Engineer: An arginine juts from a helix of our target, the bacterial mRNA interferase RelE/StbE, and meets both acidic and aromatic side chains of a nanobody binder.

The target sequence is: MRQINYSRDALKTLVGLPANTATRIRAKIAQYAAAPKAQTNNVKALQGSKGYFRLRVGDWRVIFRDDGTVILIVKVAARGSAYD

The starting nanobody is: ELQLVESGGGLVQAGGSLTVSCAASGSISNLFIMGWSRQAPGKERELVAEIFSDGRLRYADTVKGRFTISRDNAKNTLYLQMNSLKPEDTAMYYCAAFKYDRRSDIFTEYWGQGTQVTVSG

Predicted starting complex, target first:
């Protein structure tokens, strides 16, 4: 399982969400970290941002970098943001 | 490297009580968040309770009034006291913590391996 780190902005956003929403997002991040290749339907490489990906979780998008060993969660954004 | 080890799980009758513990390999007094999550077979992991560095507490609606999170900084241990247990509380219970690294300005998430709680009846 890859190590998961959070930017300050991403963690603050996440802890500000309703508890069930935050839990679902964290569970999906953990699921990706455990089996990244199995998550192709919900993960998309971001255009114009080399090395960045977007994970879809319901109405939320998780922006992250993944170097094969460490995952850095950069931002948690609502649907309809620039990260669709 | 922070290590978290859960213990205290077991089989308990419905209506009963159980406390699970999470021993940390280092000081917990400055961890940003510590908490408990659970996962039943075939279900997604769900948050149960969290305690923040400033003392704030957060509980899932399904456990409010029945579960109490607490910590003992001198023993570097997090607790979850579970009362009025129901069969739907049956799950693997995981301890987690977020540790801030000032050099990189990031939080690292650490997880334990879990302790099984089974509620019969």
């Amino acid at each position: 399982m890859r190590q998961i780190n959070y930017s300050r902005d991403a963690l603050k956003t996440l802890v500000g969400l309703p508890a069930n929403t935050a839990t679902r997002i964290r569970a999906k991040i953990a699921q990706y970290a455990a089996a990244p290749k199995a998550q192709t339907n919900n993960v998309k490489a971001l255009q114009g941002s080399k090395g960045y990906f977007r994970l879809r979780v319901g109405d939320w998008r998780v922006i992250f970098r993944d170097d094969g060993t460490v995952i850095l969660i950069v931002k948690v954004a609502a649907r309809g943001s620039a990260y669709d | 490297e922070l290590q978290l080890v859960e213990s205290g799980g077991g089989l308990v009758q419905a209506g009963g009580s159980l406390t699970v513990s999470c021993a940390a390999s280092g000081s917990i007094s400055n961890l940003f968040i510590m908490g408990w999550s659970r996962q039943a077979p075939g279900k997604e992991r769900e948050l149960v309770a969290e305690i923040f560095s400033d003392g704030r507490l957060r509980y899932a609606d399904t456990v409010k009034g029945r579960f109490t999170i607490s910590r003992d900084n001198a023993k570097n241990t997090l607790y979850l006291q579970m009362n009025s247990l129901k069969p739907e509380d049956t799950a693997m219970y995981y301890c987690a913590a977020f540790k801030y690294d000032r050099r990189s300005d990031i939080f690292t998430e650490y997880w334990g391996q879990g302790t099984q709680v089974t509620v019969s009846g």

Analyst: That is target Arg26, with each chain numbered sequentially rather than by an antibody scheme. The structures and outcomes here are all computed predictions, untested by experiment. Each trial makes replacements in the template, the best binder so far.

Engineer: Binder Phe52 rests on target Val15, while binder Arg58 hydrogen-bonds to that valine's backbone and touches target Ala19. Would F52V with R58V be a step backward?

Analyst: Yes, predicted binding worsens. No reliable pose emerges, but two short valines plausibly fail to reach this patch, and neither side chain can donate a hydrogen bond.

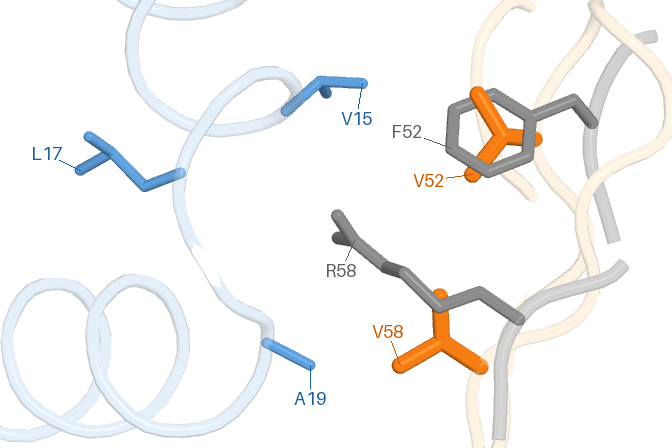
F52V and R58V beside target Val15, Leu17 and Ala19, with old side chains gray, new ones orange and target residues blue. Throughout, dashed lines are the polar contacts of just the one model drawn; the description keeps to bonds found in a majority of the models.

Engineer: Binder Phe98 lies against target Tyr6, Leu11 and Arg26. Is binding preserved with F98R, plus F52Y at the contact with target Val15?

Analyst: No, it is predicted to fall, and the binding geometry is uncertain. Placing a positive charge near target Arg26 could be costly, though either replacement may be responsible.

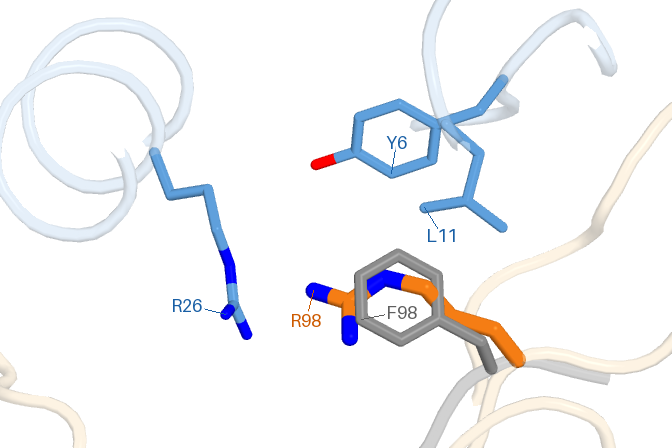
F98R with target Tyr6, Leu11 and Arg26.

Engineer: Binder Phe107 forms a backbone hydrogen bond with target Tyr6 and leans on target Arg8 and Leu11. Is F107V affinity-enhancing, affinity-reducing or neutral?

Analyst: Affinity-reducing, as modelled. Its contacts cannot be assigned with confidence, but valine is probably too small to cover the surface that the ring spans.

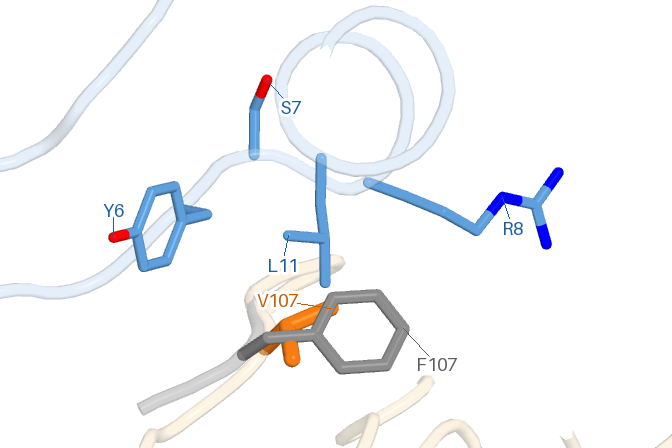
F107V with target Tyr6, Ser7, Arg8 and Leu11.

Engineer: Binder Tyr100 hydrogen-bonds to target Arg8, and binder Phe52 covers target Val15. Does the variant with F52P and Y100F lose affinity?

Analyst: Yes, predicted affinity drops, so the starting design remains the template. There is no dependable pose to inspect. Proline might distort CDR2, but this pair cannot separate the two effects.

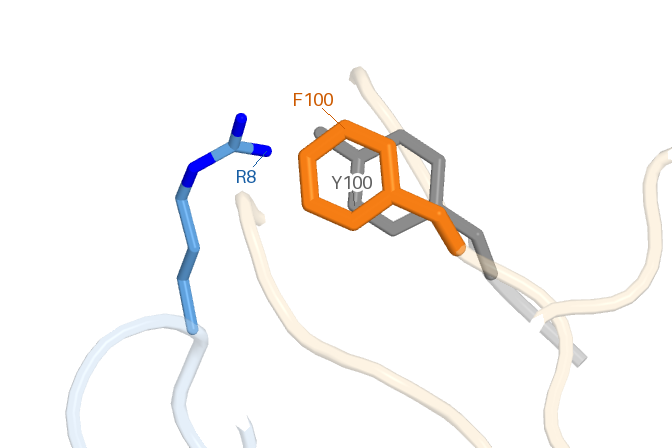
Y100F with target Arg8.

Engineer: Binder Glu109 pairs its backbone with target Ile4, touches target Tyr6 and forms a salt bridge with target Arg26. Could E109L give a tighter hold?

Analyst: Yes, a tighter hold is predicted, and E109L enters the template. Leucine keeps the backbone bond and settles against target Ile4. Binder Phe32 gains contact with target Val15, and binder Ile106 with target Leu72, while binder Tyr100 loses its hydrogen bond to target Arg8. Nonpolar packing along the target's strand appears to outweigh the lost salt bridge.

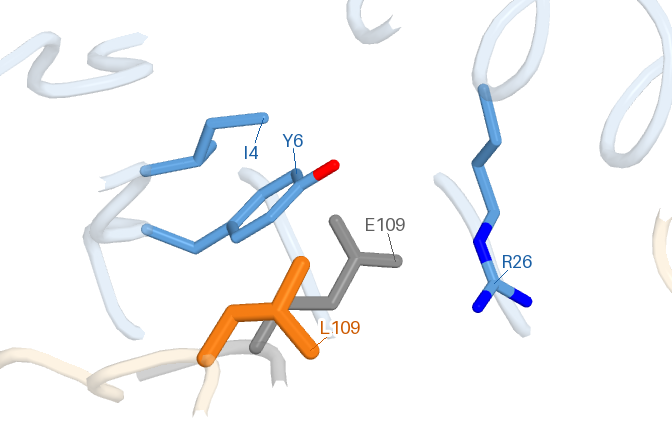
E109L with target Ile4, Tyr6 and Arg26.

Engineer: Binder Phe32 now touches target Leu11, Lys12 and Val15, and binder Tyr100 lies against target Arg8. Would F32Y with Y100F set us back?

Analyst: No, it is a predicted step forward, and both are carried on. Tyr32 contacts target Leu11 and Lys12, and Phe100 stays against target Arg8. The hydroxyl at 100 may be dispensable once its hydrogen bond is gone, but neither replacement can take sole credit.

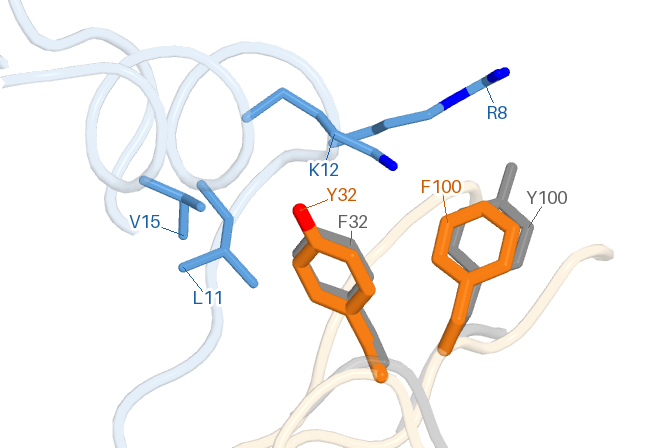
F32Y and Y100F with target Arg8, Leu11, Lys12 and Val15.

Engineer: Binder Ile106 sits against target Asn5. Is binding preserved with I106W?

Analyst: No, computed binding is reduced. Tryptophan spreads over target Asn5, Tyr6, Ser7, Leu72, Ile73 and Val74, yet binder Tyr32 leaves target Lys12 and binder Leu109 loses its packing against target Ile4. The bulky ring may gain its contacts by unsettling the fit elsewhere.

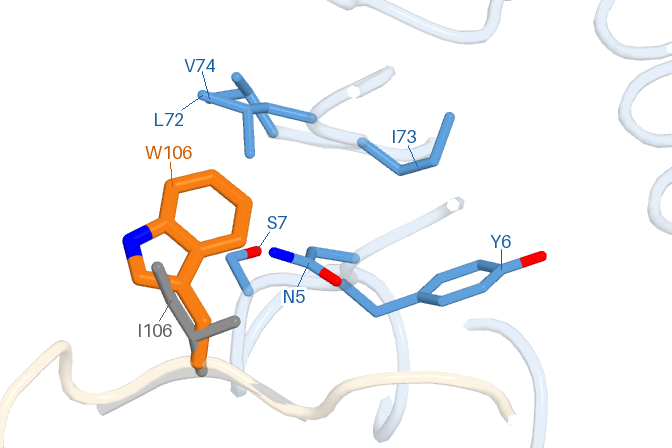
I106W with target Asn5, Tyr6, Ser7, Leu72, Ile73 and Val74.

Engineer: Binder Asp101 has no lasting target contact, while binder Phe107 still engages target Tyr6, Arg8 and Leu11. How would you classify D101N with F107Y?

Analyst: Neutral in predicted affinity, so the template stands. Asn101 stays uninvolved and Tyr107 reproduces the old contacts, though binder Tyr32 slips off target Lys12. Position 107 seems to accept either ring.

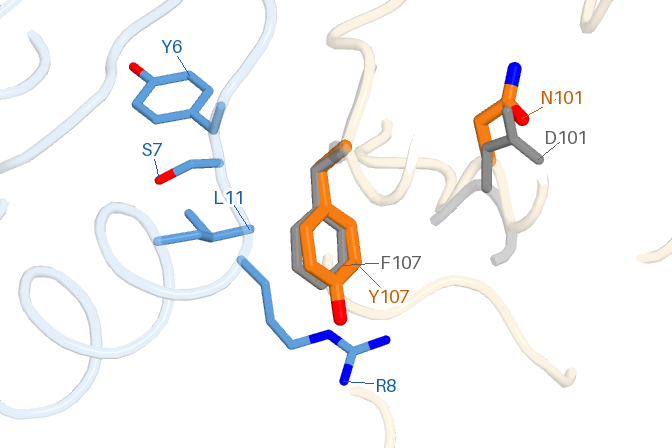
D101N and F107Y with target Tyr6, Ser7, Arg8 and Leu11.

Engineer: Binder Ile106 touches target Asn5, and binder Leu109 meets target Ile4 through both backbone and side chain. Does I106V with L109W cost affinity?

Analyst: Yes, the predicted loss is large, with no trustworthy placement of the binder. Tryptophan may be too bulky where the backbones pair, although its effect is not isolated.

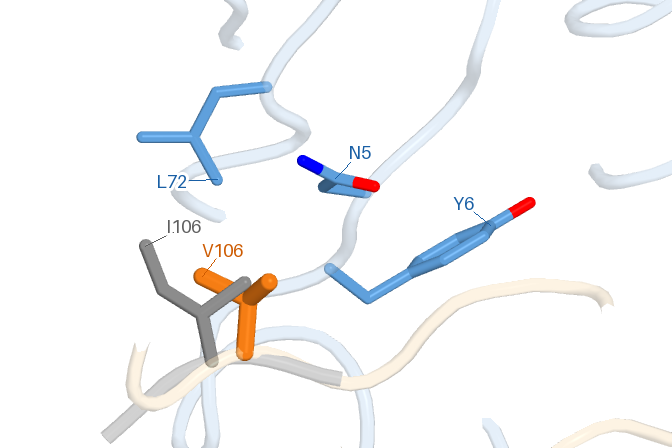
I106V with target Asn5, Tyr6 and Leu72.

Engineer: With binder Ile106 on target Asn5, and binder Phe107 on target Tyr6, Arg8 and Leu11, could I106V with F107Y tighten the hold?

Analyst: Yes, the modelled hold is tighter, and this becomes the template. Val106 nestles against target Asn5, Tyr6 and Leu72, and Tyr107 retains the old contacts, while binder Tyr32 loses target Lys12. Since F107Y with D101N is neutral, a snugger fit for valine is a reasonable inference, though it may depend on the tyrosine.

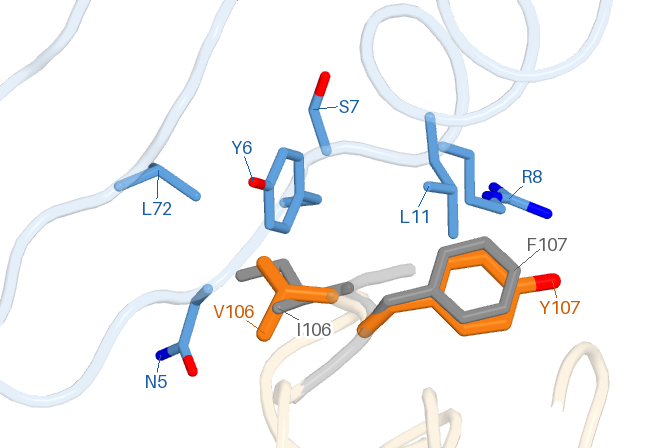
I106V and F107Y with target Asn5, Tyr6, Arg8, Leu11 and Leu72.

Engineer: Binder Phe52 touches target Val15, and binder Val106 touches target Asn5, Tyr6 and Leu72. Would F52Y with V106I be a step backward?

Analyst: Yes, predicted binding worsens sharply. Tyr52 still meets target Val15, while Ile106 keeps target Asn5 and Leu72 but loses Tyr6. Such a modest contact change does not explain the size of the drop.

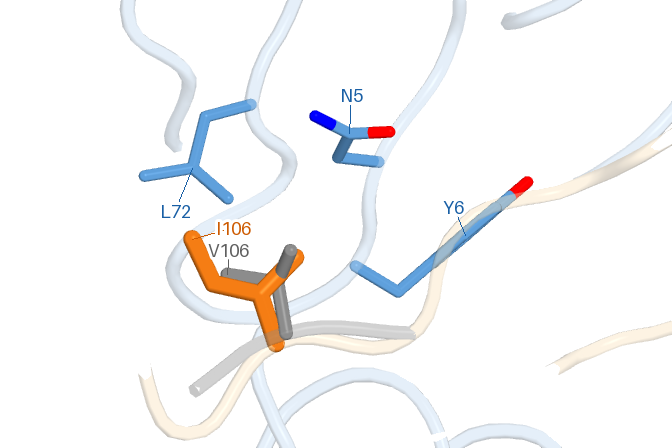
V106I with target Asn5, Tyr6 and Leu72.

Engineer: Binder Phe100 lies against target Arg8. Is binding preserved with F100T?

Analyst: No, it is greatly reduced in the prediction. Threonine only grazes the arginine. This single replacement suggests that target Arg8 needs a broad surface to lie on, which an aromatic ring supplies, possibly with cation–π attraction.

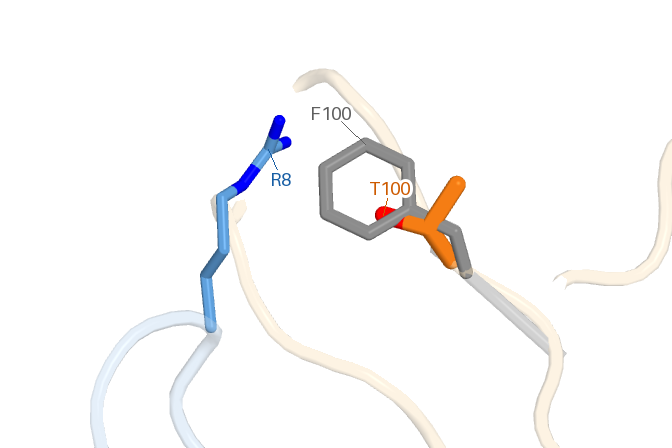
F100T with target Arg8.

Engineer: Binder Tyr59 just brushes target Ala19, and binder Tyr107 engages target Tyr6, Arg8 and Leu11. Is Y59F with Y107N enhancing, reducing or neutral?

Analyst: Strongly affinity-reducing, as computed. Phe59 makes no persistent contact. Asn107 keeps the backbone bond to target Tyr6 and touches target Leu11, but gives up target Arg8. Losing the ring is the likelier cause, in line with F107V.

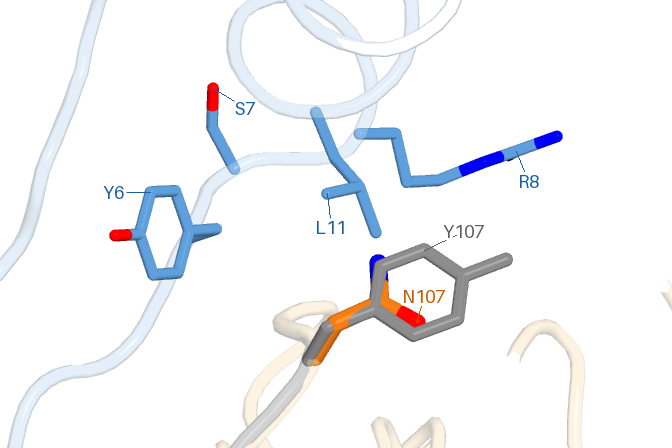
Y107N with target Tyr6, Ser7, Arg8 and Leu11.

Engineer: Binder Glu50 forms a salt bridge with target Arg26, and binder Phe100 covers target Arg8. Does E50Y with F100Q lose affinity?

Analyst: Yes, a heavy loss is predicted, and the pose is unresolved. The pair removes a countercharge from one arginine and a ring from the other, and either could matter.

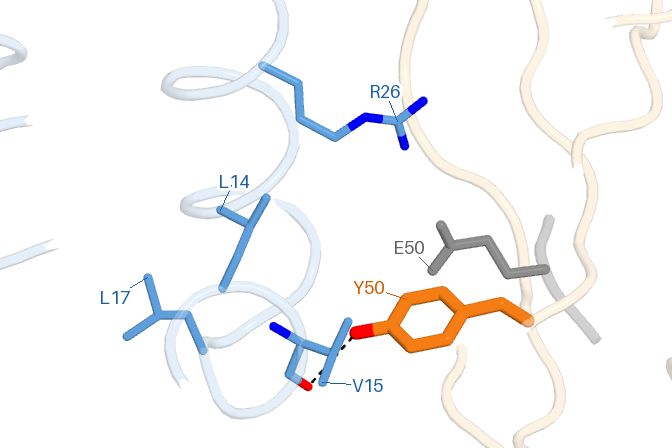
E50Y with target Leu14, Val15, Leu17 and Arg26.

Engineer: Binder Tyr32 rests on target Leu11, and binder Val106 on target Asn5, Tyr6 and Leu72. Could Y32L with V106I strengthen the hold?

Analyst: No, a much looser hold is expected. Leu32 reaches target Leu11 and Val15, but Ile106 retains only target Asn5. Binder Glu44 loses its salt bridge to target Lys28, and binder Leu109 its contact with target Tyr6. Binder Arg58 loses its hydrogen bond to target Val15 and approaches the like-charged target Arg26. Together these suggest a shift across the interface.

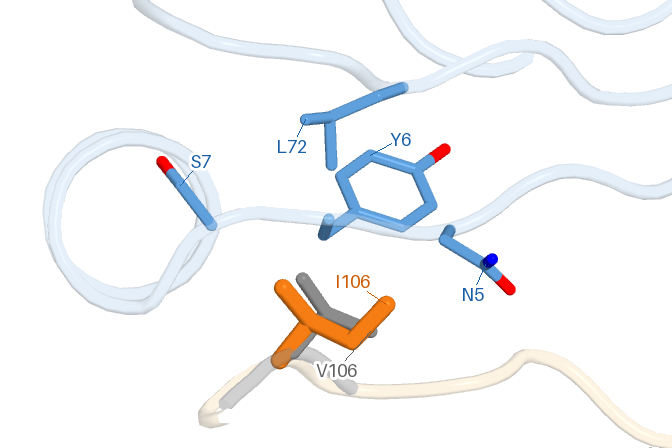
V106I with target Asn5, Tyr6, Ser7 and Leu72.

Engineer: Binder Tyr32 and Phe52 cover target Leu11 and Val15, respectively. Would Y32I with F52E be a setback?

Analyst: Yes, modelled binding is far worse. Both new side chains merely skim their partners, although binder Arg56 gains a hydrogen bond to the backbone of target Val15. This nonpolar helix face probably favors rings over a smaller side chain and a charge.

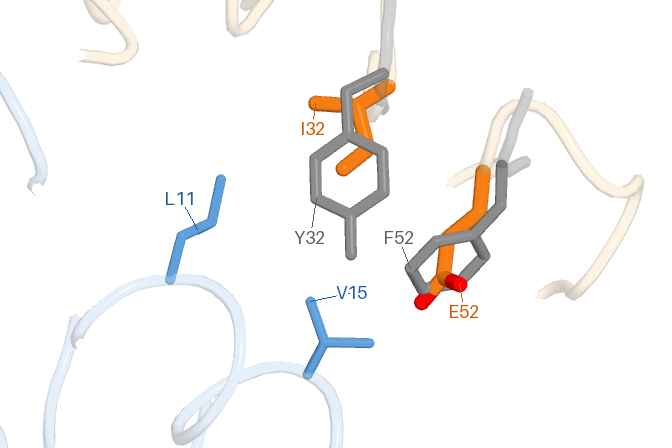
Y32I and F52E with target Leu11 and Val15.

Engineer: Binder Ile28 and Leu31, in CDR1, have no consistent contact with the target. Is binding preserved with I28T and L31I?

Analyst: Preserved and improved, by prediction, so both join the template. Neither new residue engages the target steadily, so contacts do not explain the gain. An effect on the loop's shape is possible.

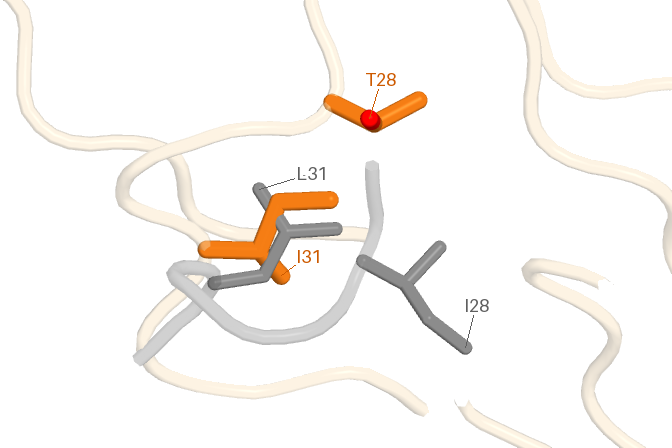
I28T and L31I, with the old binder laid onto the new pose and no target residue close enough to draw.

Engineer: Binder Tyr32 now touches target Leu11 and Val15, and binder Tyr107 engages target Tyr6, Arg8 and Leu11. How do you classify Y32K with Y107L?

Analyst: Markedly affinity-reducing in the prediction, so the template stays. Lys32 has no stable contact, while Leu107 keeps the old partners and binder Arg58 gains target Val15. Lysine probably suits the nonpolar patch poorly, though losing the ring at 107 may contribute.

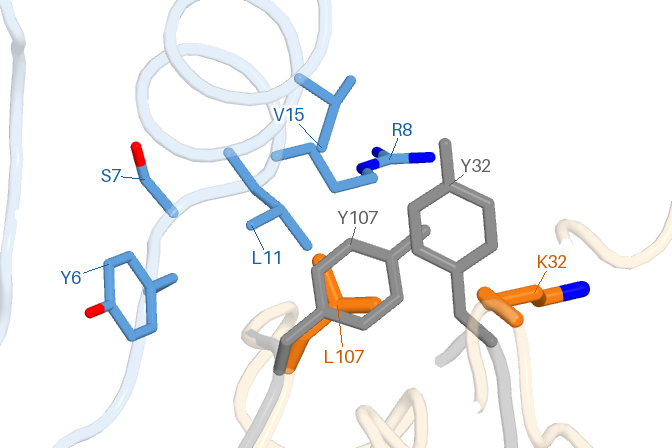
Y32K and Y107L with target Tyr6, Arg8, Leu11 and Val15.

Engineer: Which design is best overall?

Analyst: The one carrying I28T, L31I, F32Y, Y100F, I106V, F107Y and E109L. It is predicted to bind far better than the start, with a confidently modelled interface.

Its sequence is: ELQLVESGGGLVQAGGSLTVSCAASGSTSNIYIMGWSRQAPGKERELVAEIFSDGRLRYADTVKGRFTISRDNAKNTLYLQMNSLKPEDTAMYYCAAFKFDRRSDVYTLYWGQGTQVTVSG

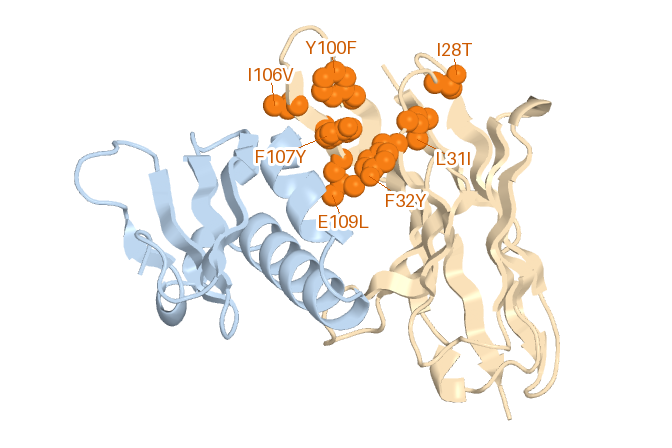
The whole final complex, with the target pale blue, the binder pale orange and side chains that differ from the start as orange spheres.

Engineer: What does this target want from a binder?

Analyst: The predictions favor a CDR3 that pairs with the target's strand, through backbone bonds from binder 107 and 109 to target Tyr6 and Ile4. Along it, they prefer compact valine at 106 and nonpolar leucine at 109. Target Arg8 is best served by rings at binder 100 and 107, alongside a salt bridge from binder Asp105. Binder Tyr32, Phe52 and Phe98 cover the patch around target Leu11 and Val15, while binder Glu50 and Glu44 balance target Arg26 and Lys28, though none of these five is varied alone.

The designs that fare worse suggest avoiding tryptophan at binder 106 or 109, small side chains at 100 or 107, and charges in place of the rings facing the target's nonpolar helix surface.